# Reading the interface between a minibinder and YqeC

The target is the archaeal selenium-dependent hydroxylase accessory protein YqeC: MTSLIATAGEGKGTWALLYKLIAQEPWDAIYIVTTPYGMEHFLPAKEIHCICIDSVLPIHQIKNTIKKGISGKINDLETALCLISGNGKDHMAVLGAIAELGLGYRLVSIENERMVEVQANFMCDGSGTL

The starting minibinder has 88 residues: SPSPAEVQRYLDELRPYIKDKKLFFAALLQLLQVAKMQGNKEAIEIIRRIGKAVGKGDEAEAVRQLEILGSKYPNAVKILAEKIKALQ

The predicted pose of the binder on its target:
Amino acid sequence: MTSLIATAGEGKGTWALLYKLIAQEPWDAIYIVTTPYGMEHFLPAKEIHCICIDSVLPIHQIKNTIKKGISGKINDLETALCLISGNGKDHMAVLGAIAELGLGYRLVSIENERMVEVQANFMCDGSGTL
Amino acid sequence: SPSPAEVQRYLDELRPYIKDKKLFFAALLQLLQVAKMQGNKEAIEIIRRIGKAVGKGDEAEAVRQLEILGSKYPNAVKILAEKIKALQ
């Protein structure tokens, strides 16, 4: 199993998708980057760890907040990352934090009620059969 | 497919590298991509458990999961050992 990192913005339509994503896997830990509104109202059935950000701050401050919220807590080979909710600035801040921490990640979303993974296979020697 | 004896030799070759997280993760990520390309969900999960154990510094658990991988997917431990050698 892996941890999940996701943003939860204030567009409530995407929250239903996040709830479905959270429910579909036995995630080791769930980190939700969100706003004070989201900390109060984003209430999935599973335990989550909220990281509260303010999107009007400089992007490097948002990045540093996210980095502090997850630093040392994730030991995954490849952490699940879902950016279907939130704004582009917050997404860039999350990606910057992940890069500075040196975390491997896979992009996940929900399509037709099912988790899907965005494949990003670069420069892989796929020789051999398991 | 490697024999049980060959699998044990690969596992013995791999053990010293469990403490070298950077090298081990690099090789393990390449193996993970092979498992993903083949759609082998069970192998993917075992590989993730190995990665989690190595990431935590839990060598005993990493060895246990490597042994499970070798029992179920003997070629996977061969490939992993080869990836380690290629990255040195």

The site is mostly loops. One carries the target's Asn75, Asp76, Leu77 and Glu78 and faces binder helices 2 and 3, with the target's Asp28, Arg106 and Glu117 nearby. The target's C-terminal tail, ending in Leu130, lies against binder helices 2 and 5.

All structures and binding outcomes here come from computation, not experiment. Each mutant is made from and compared with the incumbent, the best design so far.

## The helices facing target Leu77 and Glu78

The first mutant changes binder glycine 51 to leucine, where helix 3 just grazes the target's Asn75 and Leu77. Predicted binding is far weaker, and the starting design stays. The model cannot place the mutant reliably; there may be no room for a side chain at this close approach.

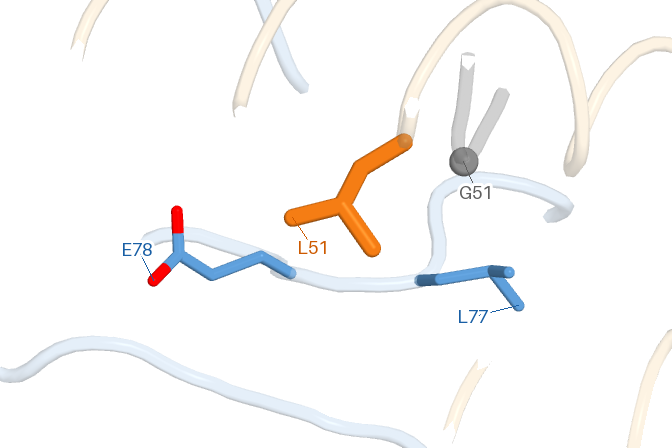
Glycine 51 (old, gray) to leucine (new, orange), with target Leu77 and Glu78 in blue. Only one of the repeated predictions is pictured each time, with dashes for its possible hydrogen bonds; the text follows the consensus of the predictions, so the two can differ.

Four substitutions come together next: phenylalanine 25 to tyrosine, leucine 32 to glycine, glutamate 45 to glutamine and glycine 55 to serine. Phe25 rests on target Leu77 and Leu32 on target Glu78, while the other two skim target Met1 and Asn75, respectively. The set is expected to hurt badly. No dependable pose emerges, and although a glycine could loosen helix 2, the blame cannot be assigned.

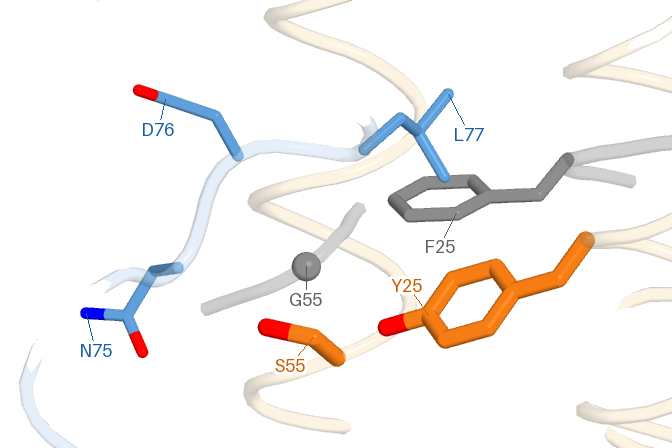
Phenylalanine 25 to tyrosine and glycine 55 to serine, beside target Asn75, Asp76 and Leu77.

Leucine 28 to tyrosine alters another helix 2 contact with target Leu77. Predicted affinity falls steeply. The binder's placement becomes uncertain, perhaps because a long ring with a polar tip cannot fit where leucine does.

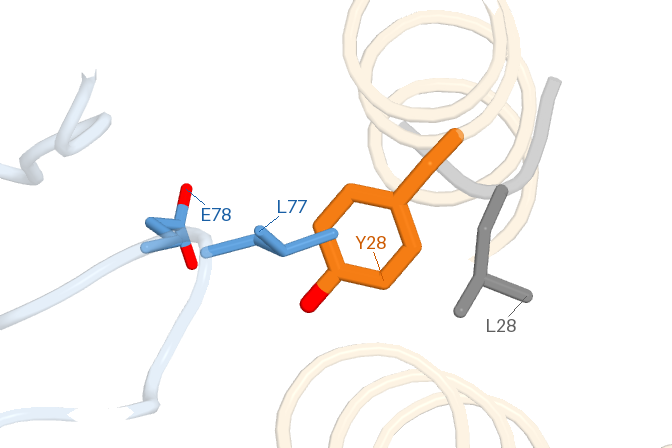
Leucine 28 to tyrosine, near target Leu77 and Glu78.

Arginine 48 to valine replaces a helix 3 residue that forms a salt bridge with target Glu78 but sits near the positive target Arg106. Predicted binding is about the same, so arginine stays. Valine makes no lasting contact, and losing an attraction and a repulsion together may roughly cancel.

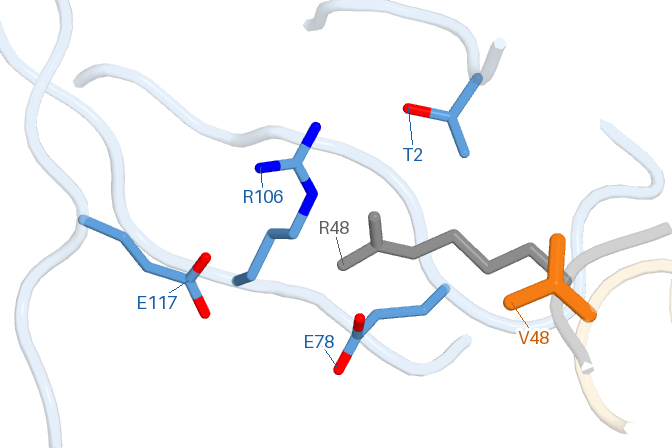
Arginine 48 to valine, with target Thr2, Glu78, Arg106 and Glu117.

Next door, isoleucine 47 to leucine reshapes a side chain that only brushes target Leu77. Predicted affinity hardly moves. Leucine is equally peripheral, which probably explains the indifference.

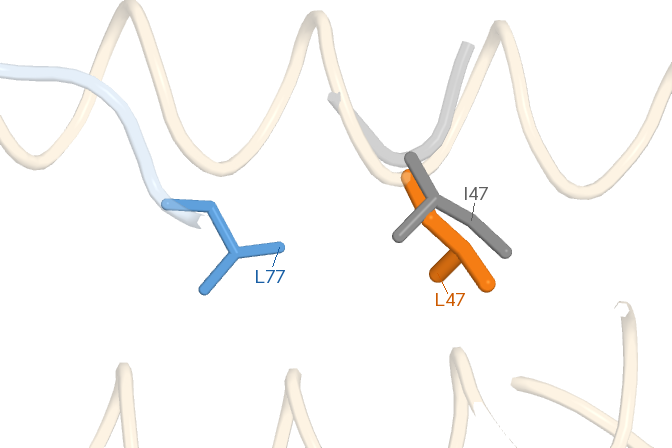
Isoleucine 47 to leucine, beside target Leu77.

Another mutant combines leucine 31 to histidine, lysine 36 to arginine, asparagine 40 to aspartate and lysine 52 to glutamine. Leu31 and Asn40 graze target Leu130; Lys36 pairs with target Glu78 and Glu117, and Lys52 with target Asp28. By the model, this mutant is less likely to bind. Its pose is unresolved, so disturbed charge pairing is only a guess, with no single substitution implicated.

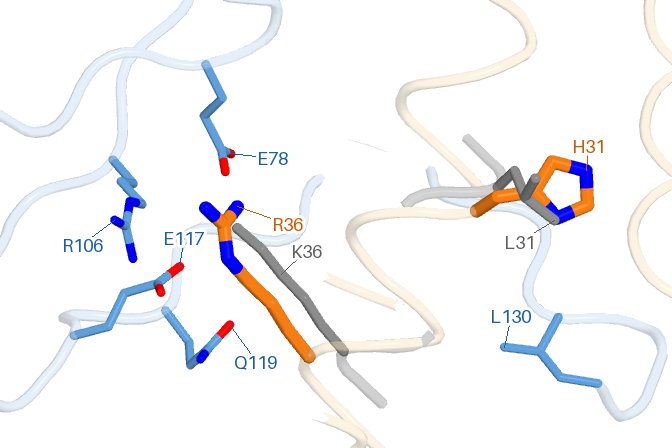
Lysine 36 to arginine and leucine 31 to histidine, overlaid on the earlier pose with target Glu78, Glu117 and Leu130.

Leucine 32 to phenylalanine enlarges the helix 2 residue lying against target Glu78. This is predicted to weaken binding. The ring reaches both Leu77 and Glu78 of the target, but binder Lys83 loses its hydrogen bond to the target's Asp125 backbone. The extra bulk may seat the helix less well.

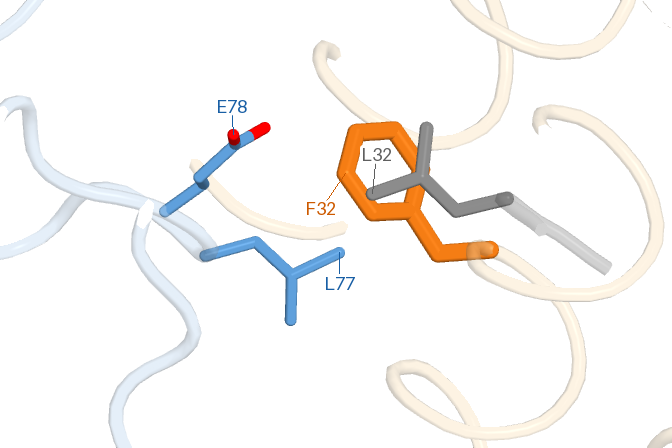
Leucine 32 to phenylalanine, with target Leu77 and Glu78.

## The rim of the site

Lysine 52 to glycine removes helix 3's salt bridge to target Asp28. Predicted binding holds level. Glycine only skims target Met1, while binder Arg48 gains a salt bridge to target Glu117, which may compensate.

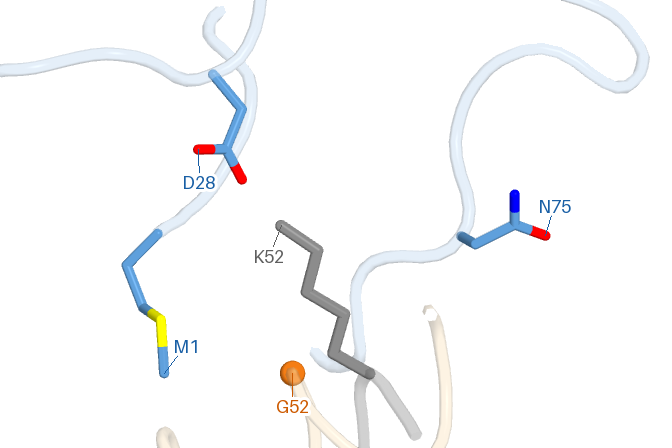
Lysine 52 to glycine, near target Met1, Asp28 and Asn75.

A turn further along, lysine 56 to arginine keeps the charge of a residue resting on target Asn75. It is expected neither to help nor to hurt. Arginine makes a fainter contact, suggesting that little depends on this one.

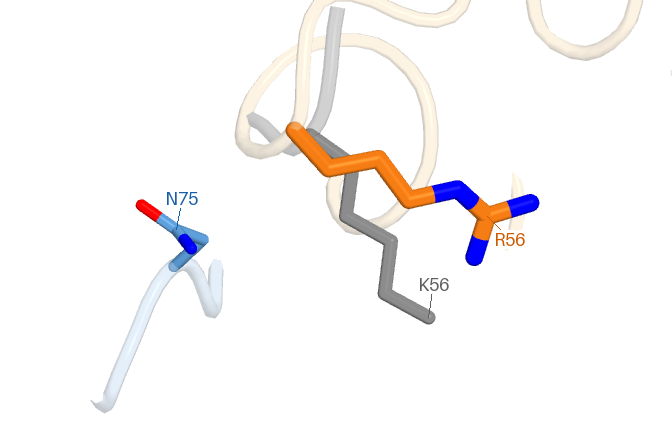
Lysine 56 to arginine, beside target Asn75.

Methionine 37 to arginine changes a helix 2 residue with no steady partner. Predicted affinity is essentially unchanged, leaving the starting design as incumbent. Arginine brushes target Cys124, Ser127 and Gly128 without forming a salt bridge. Binder Lys83 loses its hydrogen bond here too, so that bond looks dispensable.

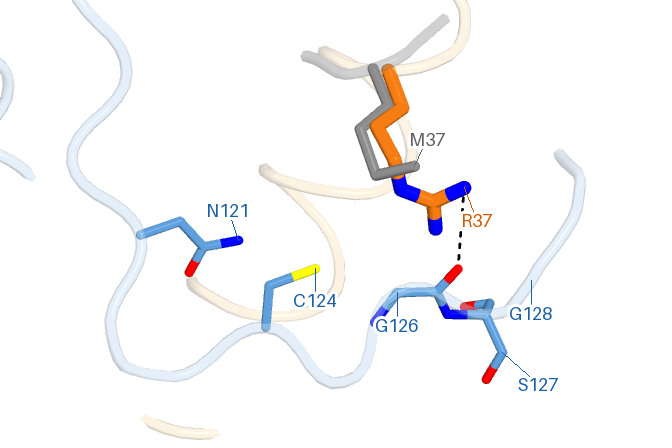
Methionine 37 to arginine, near target Cys124, Ser127 and Gly128.

## Along the target's Asn75 loop

Phenylalanine 25 to arginine trades a ring lying on target Leu77 for a long, charged side chain. Predicted binding is stronger, and this mutant becomes the incumbent. Arg25 keeps the Leu77 contact and adds hydrogen bonds to the backbone of target Asn75 and Asp76. Its aliphatic stem probably does the ring's job while its tip satisfies the loop's carbonyls.

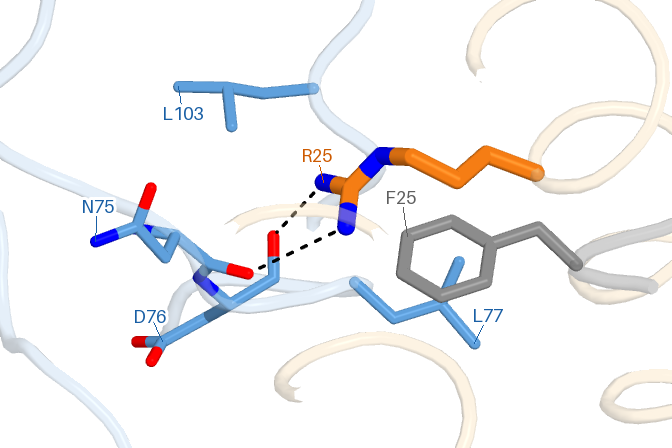
Phenylalanine 25 to arginine, with target Asn75, Asp76 and Leu77.

On that background, glycine 51 to alanine adds just a methyl group where helix 3 passes target Asn75 and Leu77. Predicted affinity falls sharply. As with leucine, the model finds no convincing pose, which suggests that this spot has room only for glycine.

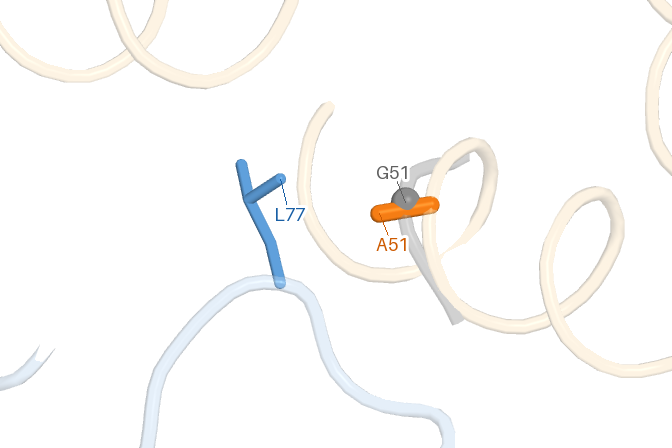
Glycine 51 to alanine, beside target Leu77.

## The target's tail and binder helix 5

Glutamine 38 to methionine replaces a helix 2 amide that hydrogen-bonds to the backbone of target Gly128 and Leu130 and lies against Thr129 and Leu130. Predicted binding barely changes, and glutamine is retained. Methionine loses those bonds but contacts all three residues, and binder Asn75 gains a backbone hydrogen bond to target Leu130, apparently an even trade.

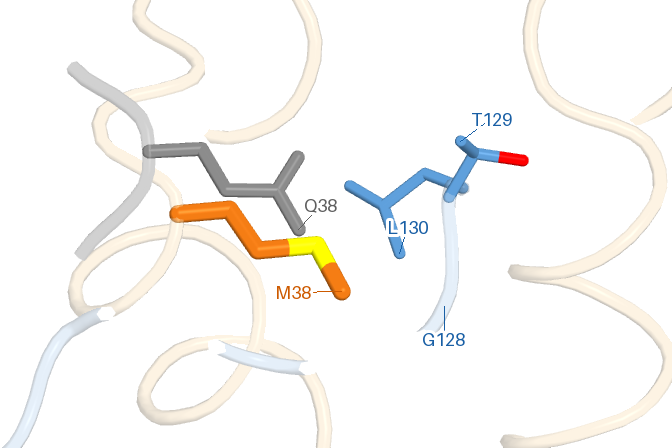
Glutamine 38 to methionine, with target Gly128, Thr129 and Leu130.

Lysine 85 to glutamate reverses a charge on helix 5 that has no regular target contact. The prediction stays about where it was. Glutamate finds no partner either, presumably being too far away to matter.

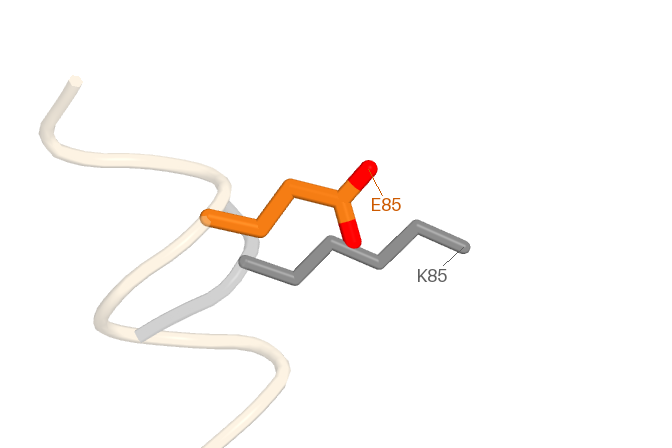
Lysine 85 to glutamate, with no target residue close enough to draw.

## Around target Glu78

Arginine 48 to tryptophan revisits the residue paired with target Glu78 and close to target Arg106. Predicted affinity rises, and Trp48 joins Arg25 in the incumbent. The indole lies against target Met1, Thr2 and Arg106 and hydrogen-bonds to Glu78, while binder Glu45 bonds to the Met1 backbone. Since valine also removes the charge without benefit, the new contacts are the likelier source of the gain.

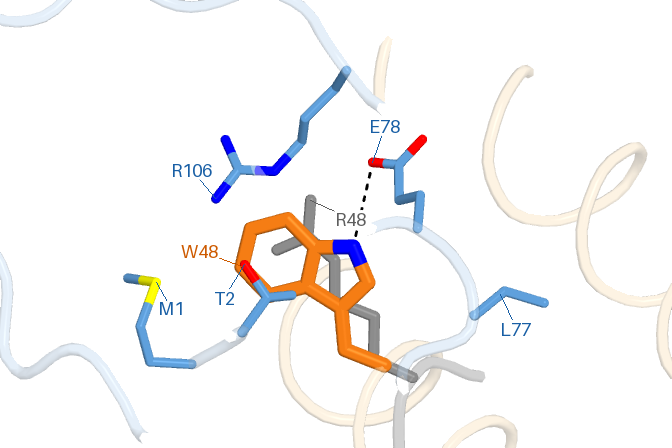
Arginine 48 to tryptophan, among target Met1, Thr2, Glu78 and Arg106.

Leucine 29 to tryptophan puts the same ring on helix 2, replacing a contact with target Leu77. By the model, the mutant is far less likely to bind. Trp29 touches target Leu77, Glu78 and Gly104 and hydrogen-bonds to Glu78, but binder Arg25 loses its packing against Leu77, and Glu45 its bond to target Met1. The indole seems to win contacts by displacing better ones.

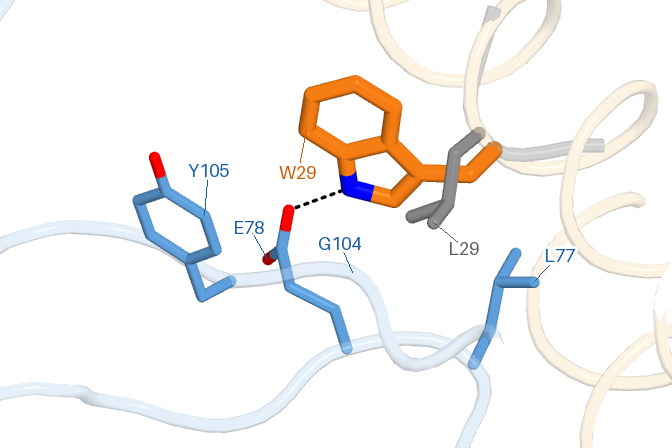
Leucine 29 to tryptophan, with the old binder overlaid on the new pose near target Leu77, Glu78 and Gly104.

Leucine 29 to tyrosine offers target Leu77 a smaller aromatic neighbour. Predicted binding is much the same, so the incumbent stands. Tyrosine keeps the contact, implying that tryptophan's trouble is its size or shape rather than aromaticity.

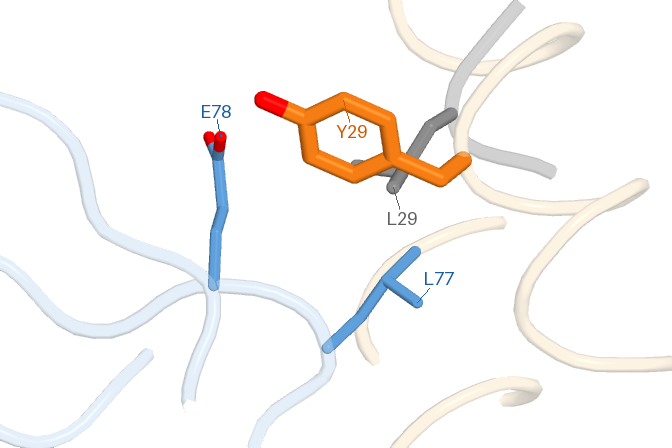
Leucine 29 to tyrosine, beside target Leu77 and Glu78.

The next mutant carries aspartate 12 to asparagine, leucine 29 to glutamate, leucine 32 to valine and lysine 41 to arginine. The leucines touch target Leu77 and Glu78, respectively; Asp12 on helix 1 and Lys41 on helix 3 have no steady partners. Together they are predicted to strengthen binding, and all four are kept.

Arg41 forms a salt bridge with target Glu25, Val32 meets target Leu77, and Trp48 now also rests on target Leu77 and Glu78. Asn12 makes no stable contact, and Glu29 sits near the like charge of target Glu78. The new bridge and packing may outweigh that repulsion, but no substitution is isolated.

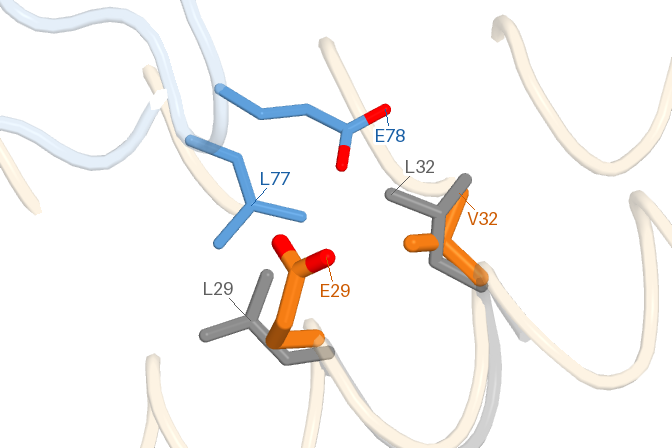
Leucine 32 to valine and leucine 29 to glutamate, with target Leu77 and Glu78.

Lysine 36 to tyrosine replaces the helix 2 residue bridging target Glu78 and Glu117. It is expected to hurt severely, and lysine stays. The model no longer settles on a pose, plausibly because a neutral ring cannot balance two carboxylates.

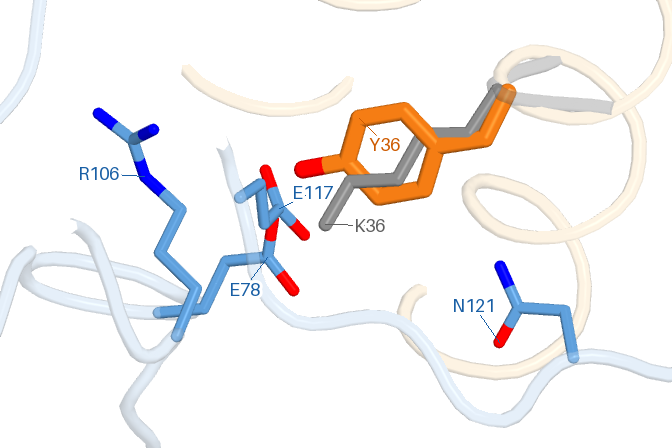
Lysine 36 to tyrosine, overlaid on the earlier pose with target Glu78, Arg106 and Glu117.

## The whole interface

The best design carries Asn12, Arg25, Glu29, Val32, Arg41 and Trp48. Its predicted binding is far stronger than the starting design's, and its interface is modelled with confidence.

Its sequence is: SPSPAEVQRYLNELRPYIKDKKLFRAALEQLVQVAKMQGNREAIEIIWRIGKAVGKGDEAEAVRQLEILGSKYPNAVKILAEKIKALQ

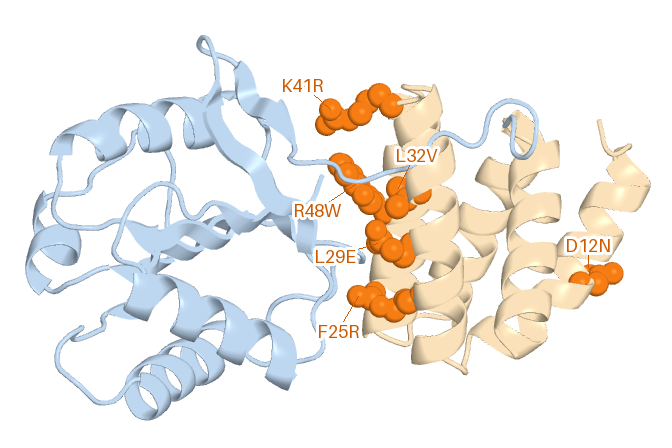
The final complex, with the target pale blue, the binder pale orange and the substituted side chains as orange spheres.

The predictions favor a binder that surrounds target Leu77 closely and satisfies the polar groups around it. That means leucine at binder position 28, arginine at 25 to reach the loop's backbone, lysine at 36 between target Glu78 and Glu117, and tryptophan at 48 to combine broad packing with a hydrogen bond. Valine at 32 and arginine at 41 are favored only as part of a group. Binder Val34, Gln38, Tyr73, Asn75 and Ile79 hold the target's tail, though of these only position 38 is varied, and methionine serves about as well there.

The predictions argue against replacing Gly51, against tyrosine at 28 or 36, and against phenylalanine at 32 or tryptophan at 29. Added bulk appears useful toward the target's N terminus, but around target Leu77, more contacts can mean a poorer fit.